Biochemist: The target is a DUF3010 domain-containing protein from Gammaproteobacteria: MKIFAVELKGKEANLCLLSLKQGMFSIPDCRSQKLVLSDAFDNQQMRQFQKSFQKLIEDYQVEHVVIKTRETRGKHAGSAESFKMETAIQLIADLDVTFISNADIKEKLKRNPLSVDFRGTGLRQFQENAFVAGYAFLSK

The starting nanobody, numbered sequentially like the target, is: QLQLVESGGGLVQAGGSLRLSCTASGSTYGMGWFRQGPGKEREFVAYIWRDGGSTYYADSVKGRFTISRDNAKNTLYLQMNSLKSEDTAVYYCAAQESITDEAPVWGKGTRVTVSS

In silico complex, binder last:
Amino acid sequence: MKIFAVELKGKEANLCLLSLKQGMFSIPDCRSQKLVLSDAFDNQQMRQFQKSFQKLIEDYQVEHVVIKTRETRGKHAGSAESFKMETAIQLIADLDVTFISNADIKEKLKRNPLSVDFRGTGLRQFQENAFVAGYAFLSK
Amino acid sequence: QLQLVESGGGLVQAGGSLRLSCTASGSTYGMGWFRQGPGKEREFVAYIWRDGGSTYYADSVKGRFTISRDNAKNTLYLQMNSLKSEDTAVYYCAAQESITDEAPVWGKGTRVTVSS
Repeated sequence: MKIFAVELKGKEANLCLLSLKQGMFSIPDCRSQKLVLSDAFDNQQMRQFQKSFQKLIEDYQVEHVVIKTRETRGKHAGSAESFKMETAIQLIADLDVTFISNADIKEKLKRNPLSVDFRGTGLRQFQENAFVAGYAFLSK
Repeated sequence: QLQLVESGGGLVQAGGSLRLSCTASGSTYGMGWFRQGPGKEREFVAYIWRDGGSTYYADSVKGRFTISRDNAKNTLYLQMNSLKSEDTAVYYCAAQESITDEAPVWGKGTRVTVSS
């Protein structure tokens, strides 16, 4: 299964392309590590964000999208832009989207500890949270 | 180019034990064992991550087989206990040369025959 793991934070979608095939975990090369939504009140920027995300899904033959959740209320709630980006992704036709919480990630990592040295992955540091969410989703 | 050489295959009686080895010519990320029985497709057996911490097993071998690796020797092991006739197969070593590779490098295989 090839997936895009996504952390939506501020005005940015941090991306991580992951694959698990026949028990073998890999991090395929991806041309984009991040997408940015500079102005969520601009209809063309919203459309371009969705189109850019959809193009990545198509080009890398992604089978599933995993989005790390965030709080909707309170001091630590996600940005308005993060929920707009989430909605734009959810509305892409024929795209399977699953949500994973911090609690779900912690539960999965208890059963399948992450032993990969992040520095050896070739990923940028801002992708780490997306990577961990995707690993948790792919693990048993 | 990464090379994988399996060894330790042979004939063993049911209920017996056997230890397979696979030596890689260089450093690897994940490594695993697959097998192909007579008239069957190649199937997953076990997988171990580079740091030796994360291991995965097919349901058919859980509790009987143990995968391990020695990174200093670039060597992968499979300890096979309580062997059954259905474990008869050619066992293949597989390794990731790069974390970005979606397909492994394959060894040539070592034959295991479990007699009753």

Structural biologist: All structures and binding effects here are computed, not measured.

Biochemist: What do Y56Q, I99M and E102Q do to the binder?

Structural biologist: Tyr56 hydrogen-bonds to target Tyr135, Ile99 pairs backbones with target Ile27, and Glu102 forms a salt bridge with target Lys2. Together the mutations are expected to hurt. No reliable pose emerges, though losing the charge pair may contribute.

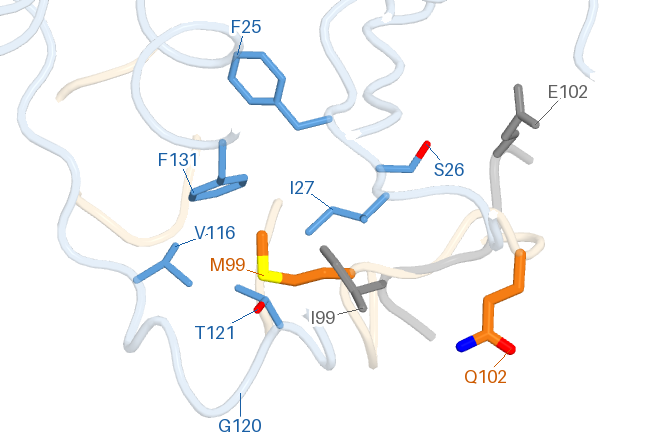
I99M and E102Q near target Phe25, Ile27 and Val116, with old side chains gray, new ones orange and target residues blue. Only one of the repeated predictions is pictured each time, with dashes for its possible hydrogen bonds; only those that persist from model to model count as bonds in the text.

Biochemist: What about G53H with D101N?

Structural biologist: Binder Gly53 only grazes target Ser115, as Asp101 does target Ser26. The predicted effect is negative. The binder's placement is uncertain, and those faint contacts don't explain the result.

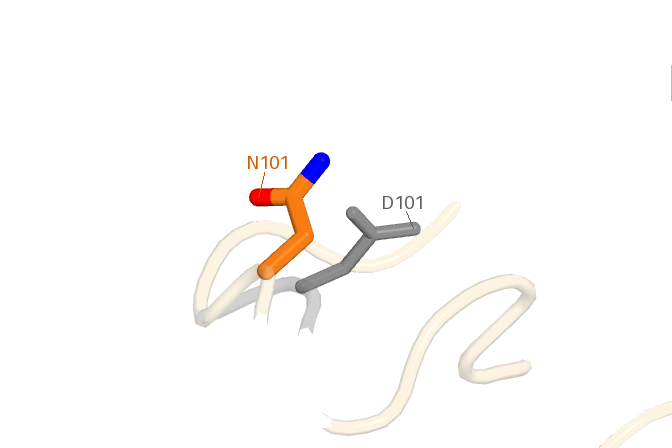
D101N, laid onto the starting pose.

Biochemist: And Y47H with D51T?

Structural biologist: Tyr47 rests on target Gly23 and Met24, and Asp51 on target Ser115. This pair is predicted to destabilize the complex. There is no dependable pose, but the smaller histidine might cover that patch less well.

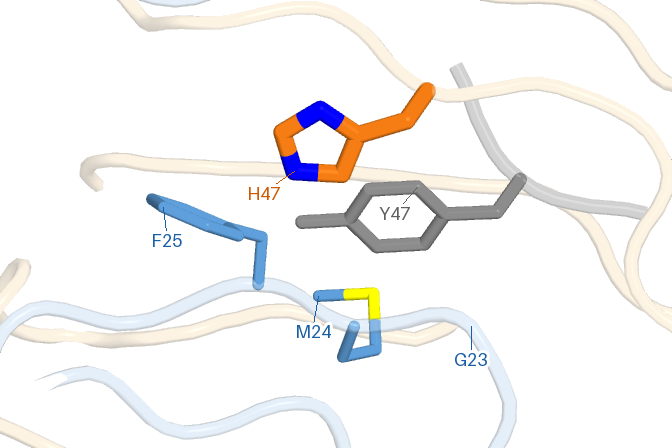
Y47H beside target Gly23, Met24 and Phe25.

Biochemist: How do W49S and P104L fare?

Structural biologist: Trp49 lies against target Phe25 and Val116, and Pro104 against target Met24. The changes are expected to hurt, so the starting design remains the current lead. The new geometry is unresolved, though serine probably cannot replace tryptophan's broad nonpolar face.

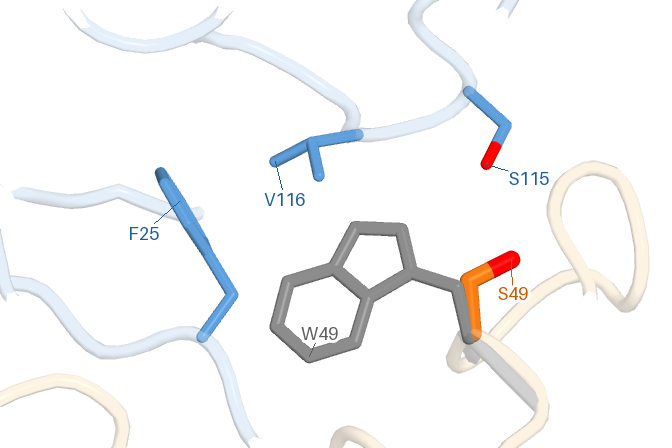
W49S on the starting pose, near target Phe25, Ser115 and Val116.

Biochemist: What happens with I99V, E102V and A103E?

Structural biologist: Ile99 sits against target Ile27, Glu102 meets target Lys2 and Pro28, and binder Ala103 has no steady partner. These mutations are predicted to stabilize the complex greatly, and all three enter the current lead.

The pose shifts. Val99 keeps the backbone hydrogen bond and nestles among target Phe25, Ile27, Val116 and Thr121. Val102 retains target Pro28 without the salt bridge, and Glu103 brushes target Met24. Elsewhere, Tyr29 reaches target Val116, and Trp49 gains target Leu20 and a hydrogen bond to the target's Gly23 backbone, while Asp51 leaves target Ser115. The shorter Val99 may let the binder seat better, but no mutation is isolated.

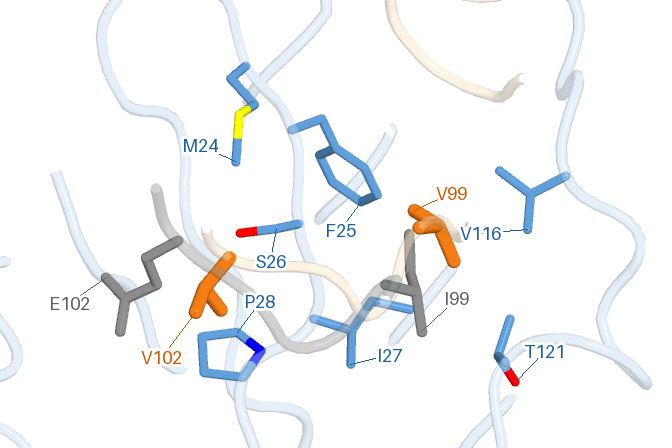
I99V and E102V with target Phe25, Ile27, Pro28, Val116 and Thr121.

Biochemist: What do W49S and P104L do in this background?

Structural biologist: Trp49 now touches target Leu20, Phe25, Tyr135, Leu138 and Ser139, while Pro104 still meets target Met24. The predicted effect is strongly negative, with no trustworthy pose. Plausibly, a more enclosed tryptophan costs more to remove.

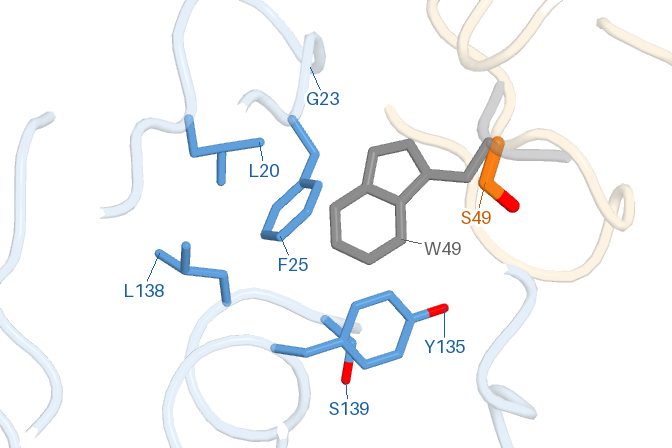
W49S on the current lead's pose, amid target Leu20, Phe25, Tyr135 and Leu138.

Biochemist: Suppose the mutations are W49R, V99I and P104Y.

Structural biologist: Trp49 occupies that same pocket, Val99 lies by target Phe25 and Ile27, and Pro104 by target Met24. The combination is expected to hurt. Arg49 keeps only target Tyr135, and binder Tyr56 loses target Leu20 and Leu138. Ile99 trades target Thr121 for Phe131, and Tyr104 stays on target Met24. I suspect a flexible, charged arginine suits the largely nonpolar pocket poorly.

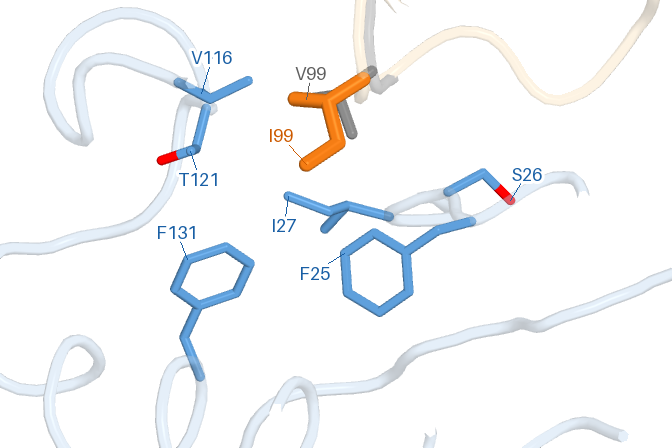
V99I among target Phe25, Ile27, Val116, Thr121 and Phe131.

Biochemist: How about T100V and V102Q?

Structural biologist: Thr100 leans on target Thr121, and Val102 on target Pro28. The predicted effect is positive, making this design the current lead. Val100 touches target Ile27 as well as Thr121, while Gln102 only skims target Pro28. Swapping threonine's hydroxyl for a methyl may improve nonpolar packing, although either mutation could be responsible.

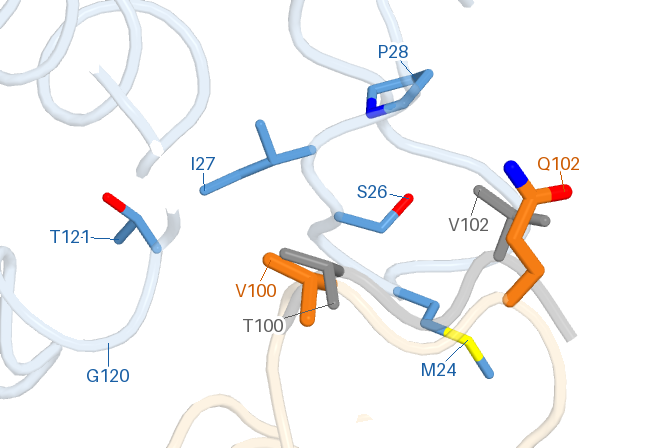
T100V and V102Q near target Ile27, Pro28 and Thr121.

Biochemist: What comes of R50S, S54D and D101S?

Structural biologist: Arg50 contacts target Ser115, Ser54 hydrogen-bonds to target Asn112 and the target's Lys140 backbone, and Asp101 grazes target Ser26. This set is predicted to destabilize the complex severely. Ser50 and Ser101 hardly reach the target, Asp54 touches target Asn112 without those hydrogen bonds, and Tyr56 loses its bond to target Leu138. Aspartate lacks serine's hydroxyl donor, which could be part of the cost.

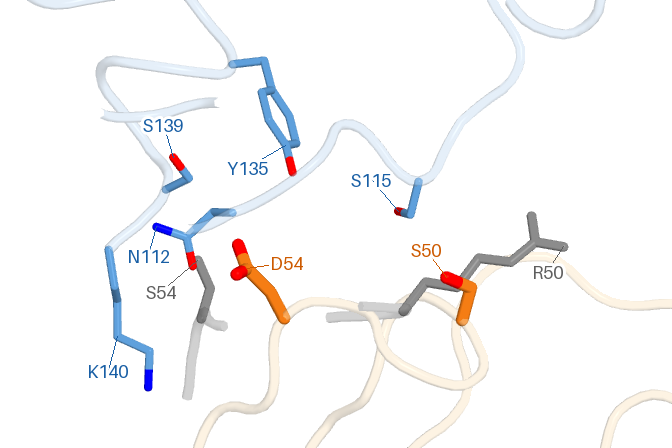
S54D and R50S with target Asn112, Ser115 and Lys140.

Biochemist: And Y47L, W49V and Q96F together?

Structural biologist: Tyr47 covers target Gly23 and Met24, and Trp49 fills its pocket. Gln96 touches target Met24 and hydrogen-bonds to the backbone of target Phe25. These mutations are expected to hurt badly. The binder cannot be placed reliably, but shrinking both aromatics and removing glutamine's amide probably sacrifices packing and hydrogen bonds at once.

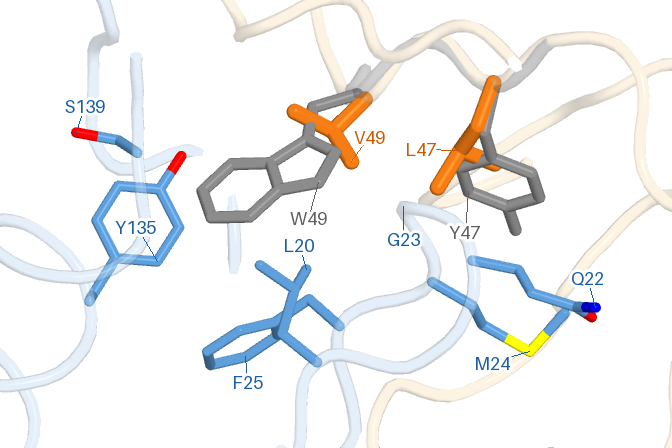
W49V and Y47L on the current lead's pose, near target Leu20, Gly23, Met24 and Phe25.

Biochemist: What about W49T with V99I?

Structural biologist: Trp49 spans the pocket between target Leu20 and Tyr135, and Val99 meets target Phe25, Ile27 and Val116. The predicted effect is very negative, and no clear pose results. Threonine is likely too small for the pocket, though the extra bulk of Ile99 may also matter.

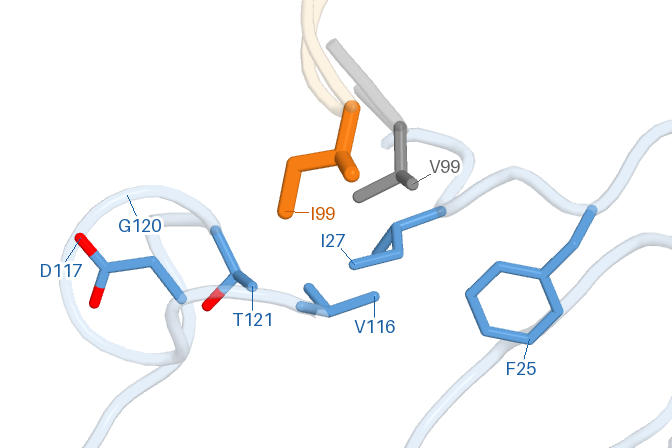
V99I on the current lead's pose, beside target Phe25, Ile27 and Val116.

Biochemist: How does a design with Y29F and Q102E compare?

Structural biologist: Binder Tyr29 contacts target Val116, and Gln102 lightly touches target Pro28. The pair is expected to help, and both join the current lead. Phe29 reaches target Phe25 and Tyr135 besides Val116, and Glu102 settles against target Pro28. Asp51 gains a backbone hydrogen bond to target Ser115, while Ser54 loses a bond to target Asn112. Shedding the hydroxyl may let the ring sit deeper among nonpolar neighbors, but its share cannot be separated from Glu102's.

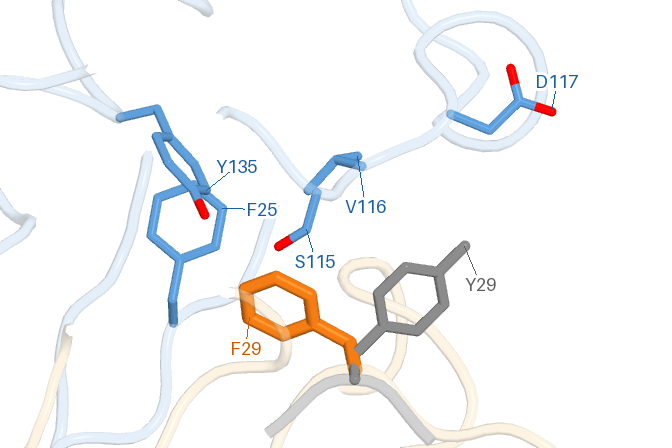
Y29F near target Phe25, Val116 and Tyr135.

Biochemist: What do S98R and V100S do?

Structural biologist: Ser98 skims target Gly120, and Val100 rests on target Thr121. The changes are predicted to destabilize the complex substantially. Arg98 finds no steady partner, and Ser100 only brushes target Ile27, Pro28 and Asp29. The pose shifts, and Phe29 loses its packing, although binder Phe34, Phe44 and Trp49 pick up contacts. A bulky charge beside a lost nonpolar contact may unseat the loop.

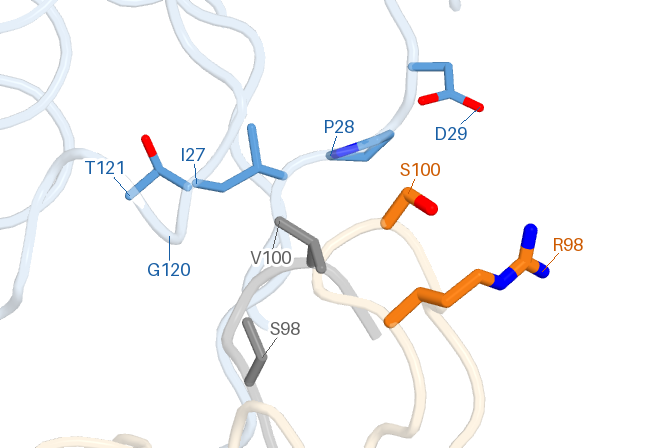
V100S and S98R with target Ile27, Gly120 and Thr121.

Biochemist: And Y47F, D51L and S54R?

Structural biologist: Tyr47 lies over target Gly23 and Met24. Asp51 touches target Asn112 and hydrogen-bonds to target Ser115 and Tyr135, while Ser54 bonds to the backbone of target Lys140. The predicted effect is strongly negative. Without a credible pose the cause is uncertain, but leucine cannot make side-chain hydrogen bonds, and arginine brings positive charge near the target's lysine.

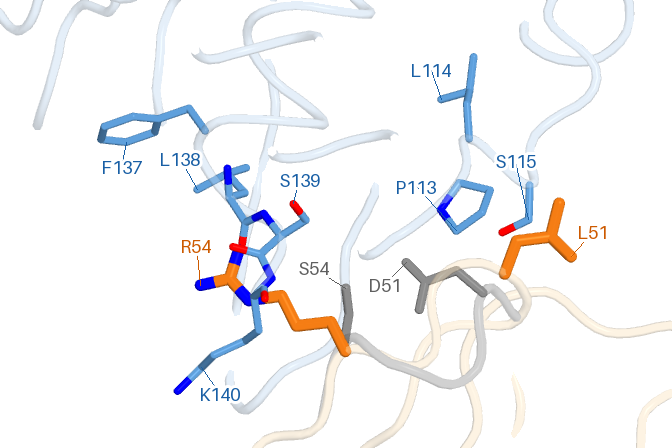
D51L and S54R on the current lead's pose, near target Ser115, Ser139 and Lys140.

Biochemist: What about Y47T with S54Y?

Structural biologist: Again, Tyr47 covers target Gly23 and Met24, and Ser54 bonds to target Lys140. These mutations are expected to hurt a great deal. Thr47 keeps only target Gly23. Tyr54 lies against target Ser139 and Lys140, exchanging the old hydrogen bond for a backbone bond to target Asn112. Binder Phe29, Trp49 and Asp51 lose target Tyr135, Leu20 and Asn112, respectively. Too little bulk at one site and too much at the other may disturb the surrounding fit.

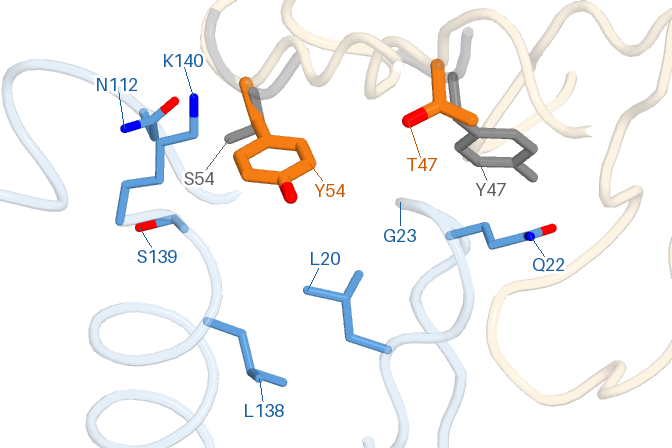
S54Y and Y47T with target Gly23, Asn112, Ser139 and Lys140.

Biochemist: Which design is best overall?

Structural biologist: The one carrying Y29F, I99V, T100V and A103E, with position 102 back at glutamate. Relative to the start, these mutations are predicted to stabilize the complex greatly, and the interface is modelled with confidence.

Its sequence is: QLQLVESGGGLVQAGGSLRLSCTASGSTFGMGWFRQGPGKEREFVAYIWRDGGSTYYADSVKGRFTISRDNAKNTLYLQMNSLKSEDTAVYYCAAQESVVDEEPVWGKGTRVTVSS

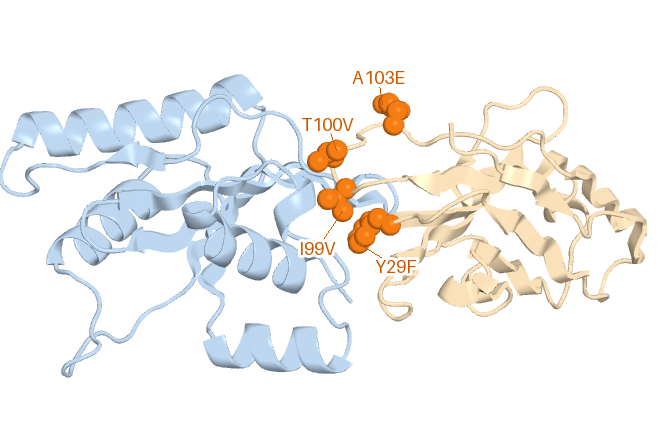
The final complex, with the target pale blue, the binder pale orange and side chains that differ from the start as orange spheres.

Biochemist: So what does this target want from a binder?

Structural biologist: The predictions favor nonpolar packing around the target's Phe25 strand and Tyr135 helix, supplied by the binder's large Trp49 and aromatic Phe29. They also favor compact valines at binder positions 99 and 100, the first pairing backbones with target Ile27 and the second resting on target Thr121. Binder Tyr47, Gln96 and Pro104 cover target Met24, while binder Asp51, Ser54 and Tyr56 provide hydrogen bonds along the target's Tyr135 to Lys140 stretch. Binder position 102 looks more tolerant, and its salt bridge appears dispensable.

The predictions disfavor replacing Trp49, shrinking Tyr47, putting bulk or charge at position 54, and combining Arg98 with Ser100. Because every design changes several residues together, each single-position preference remains an inference.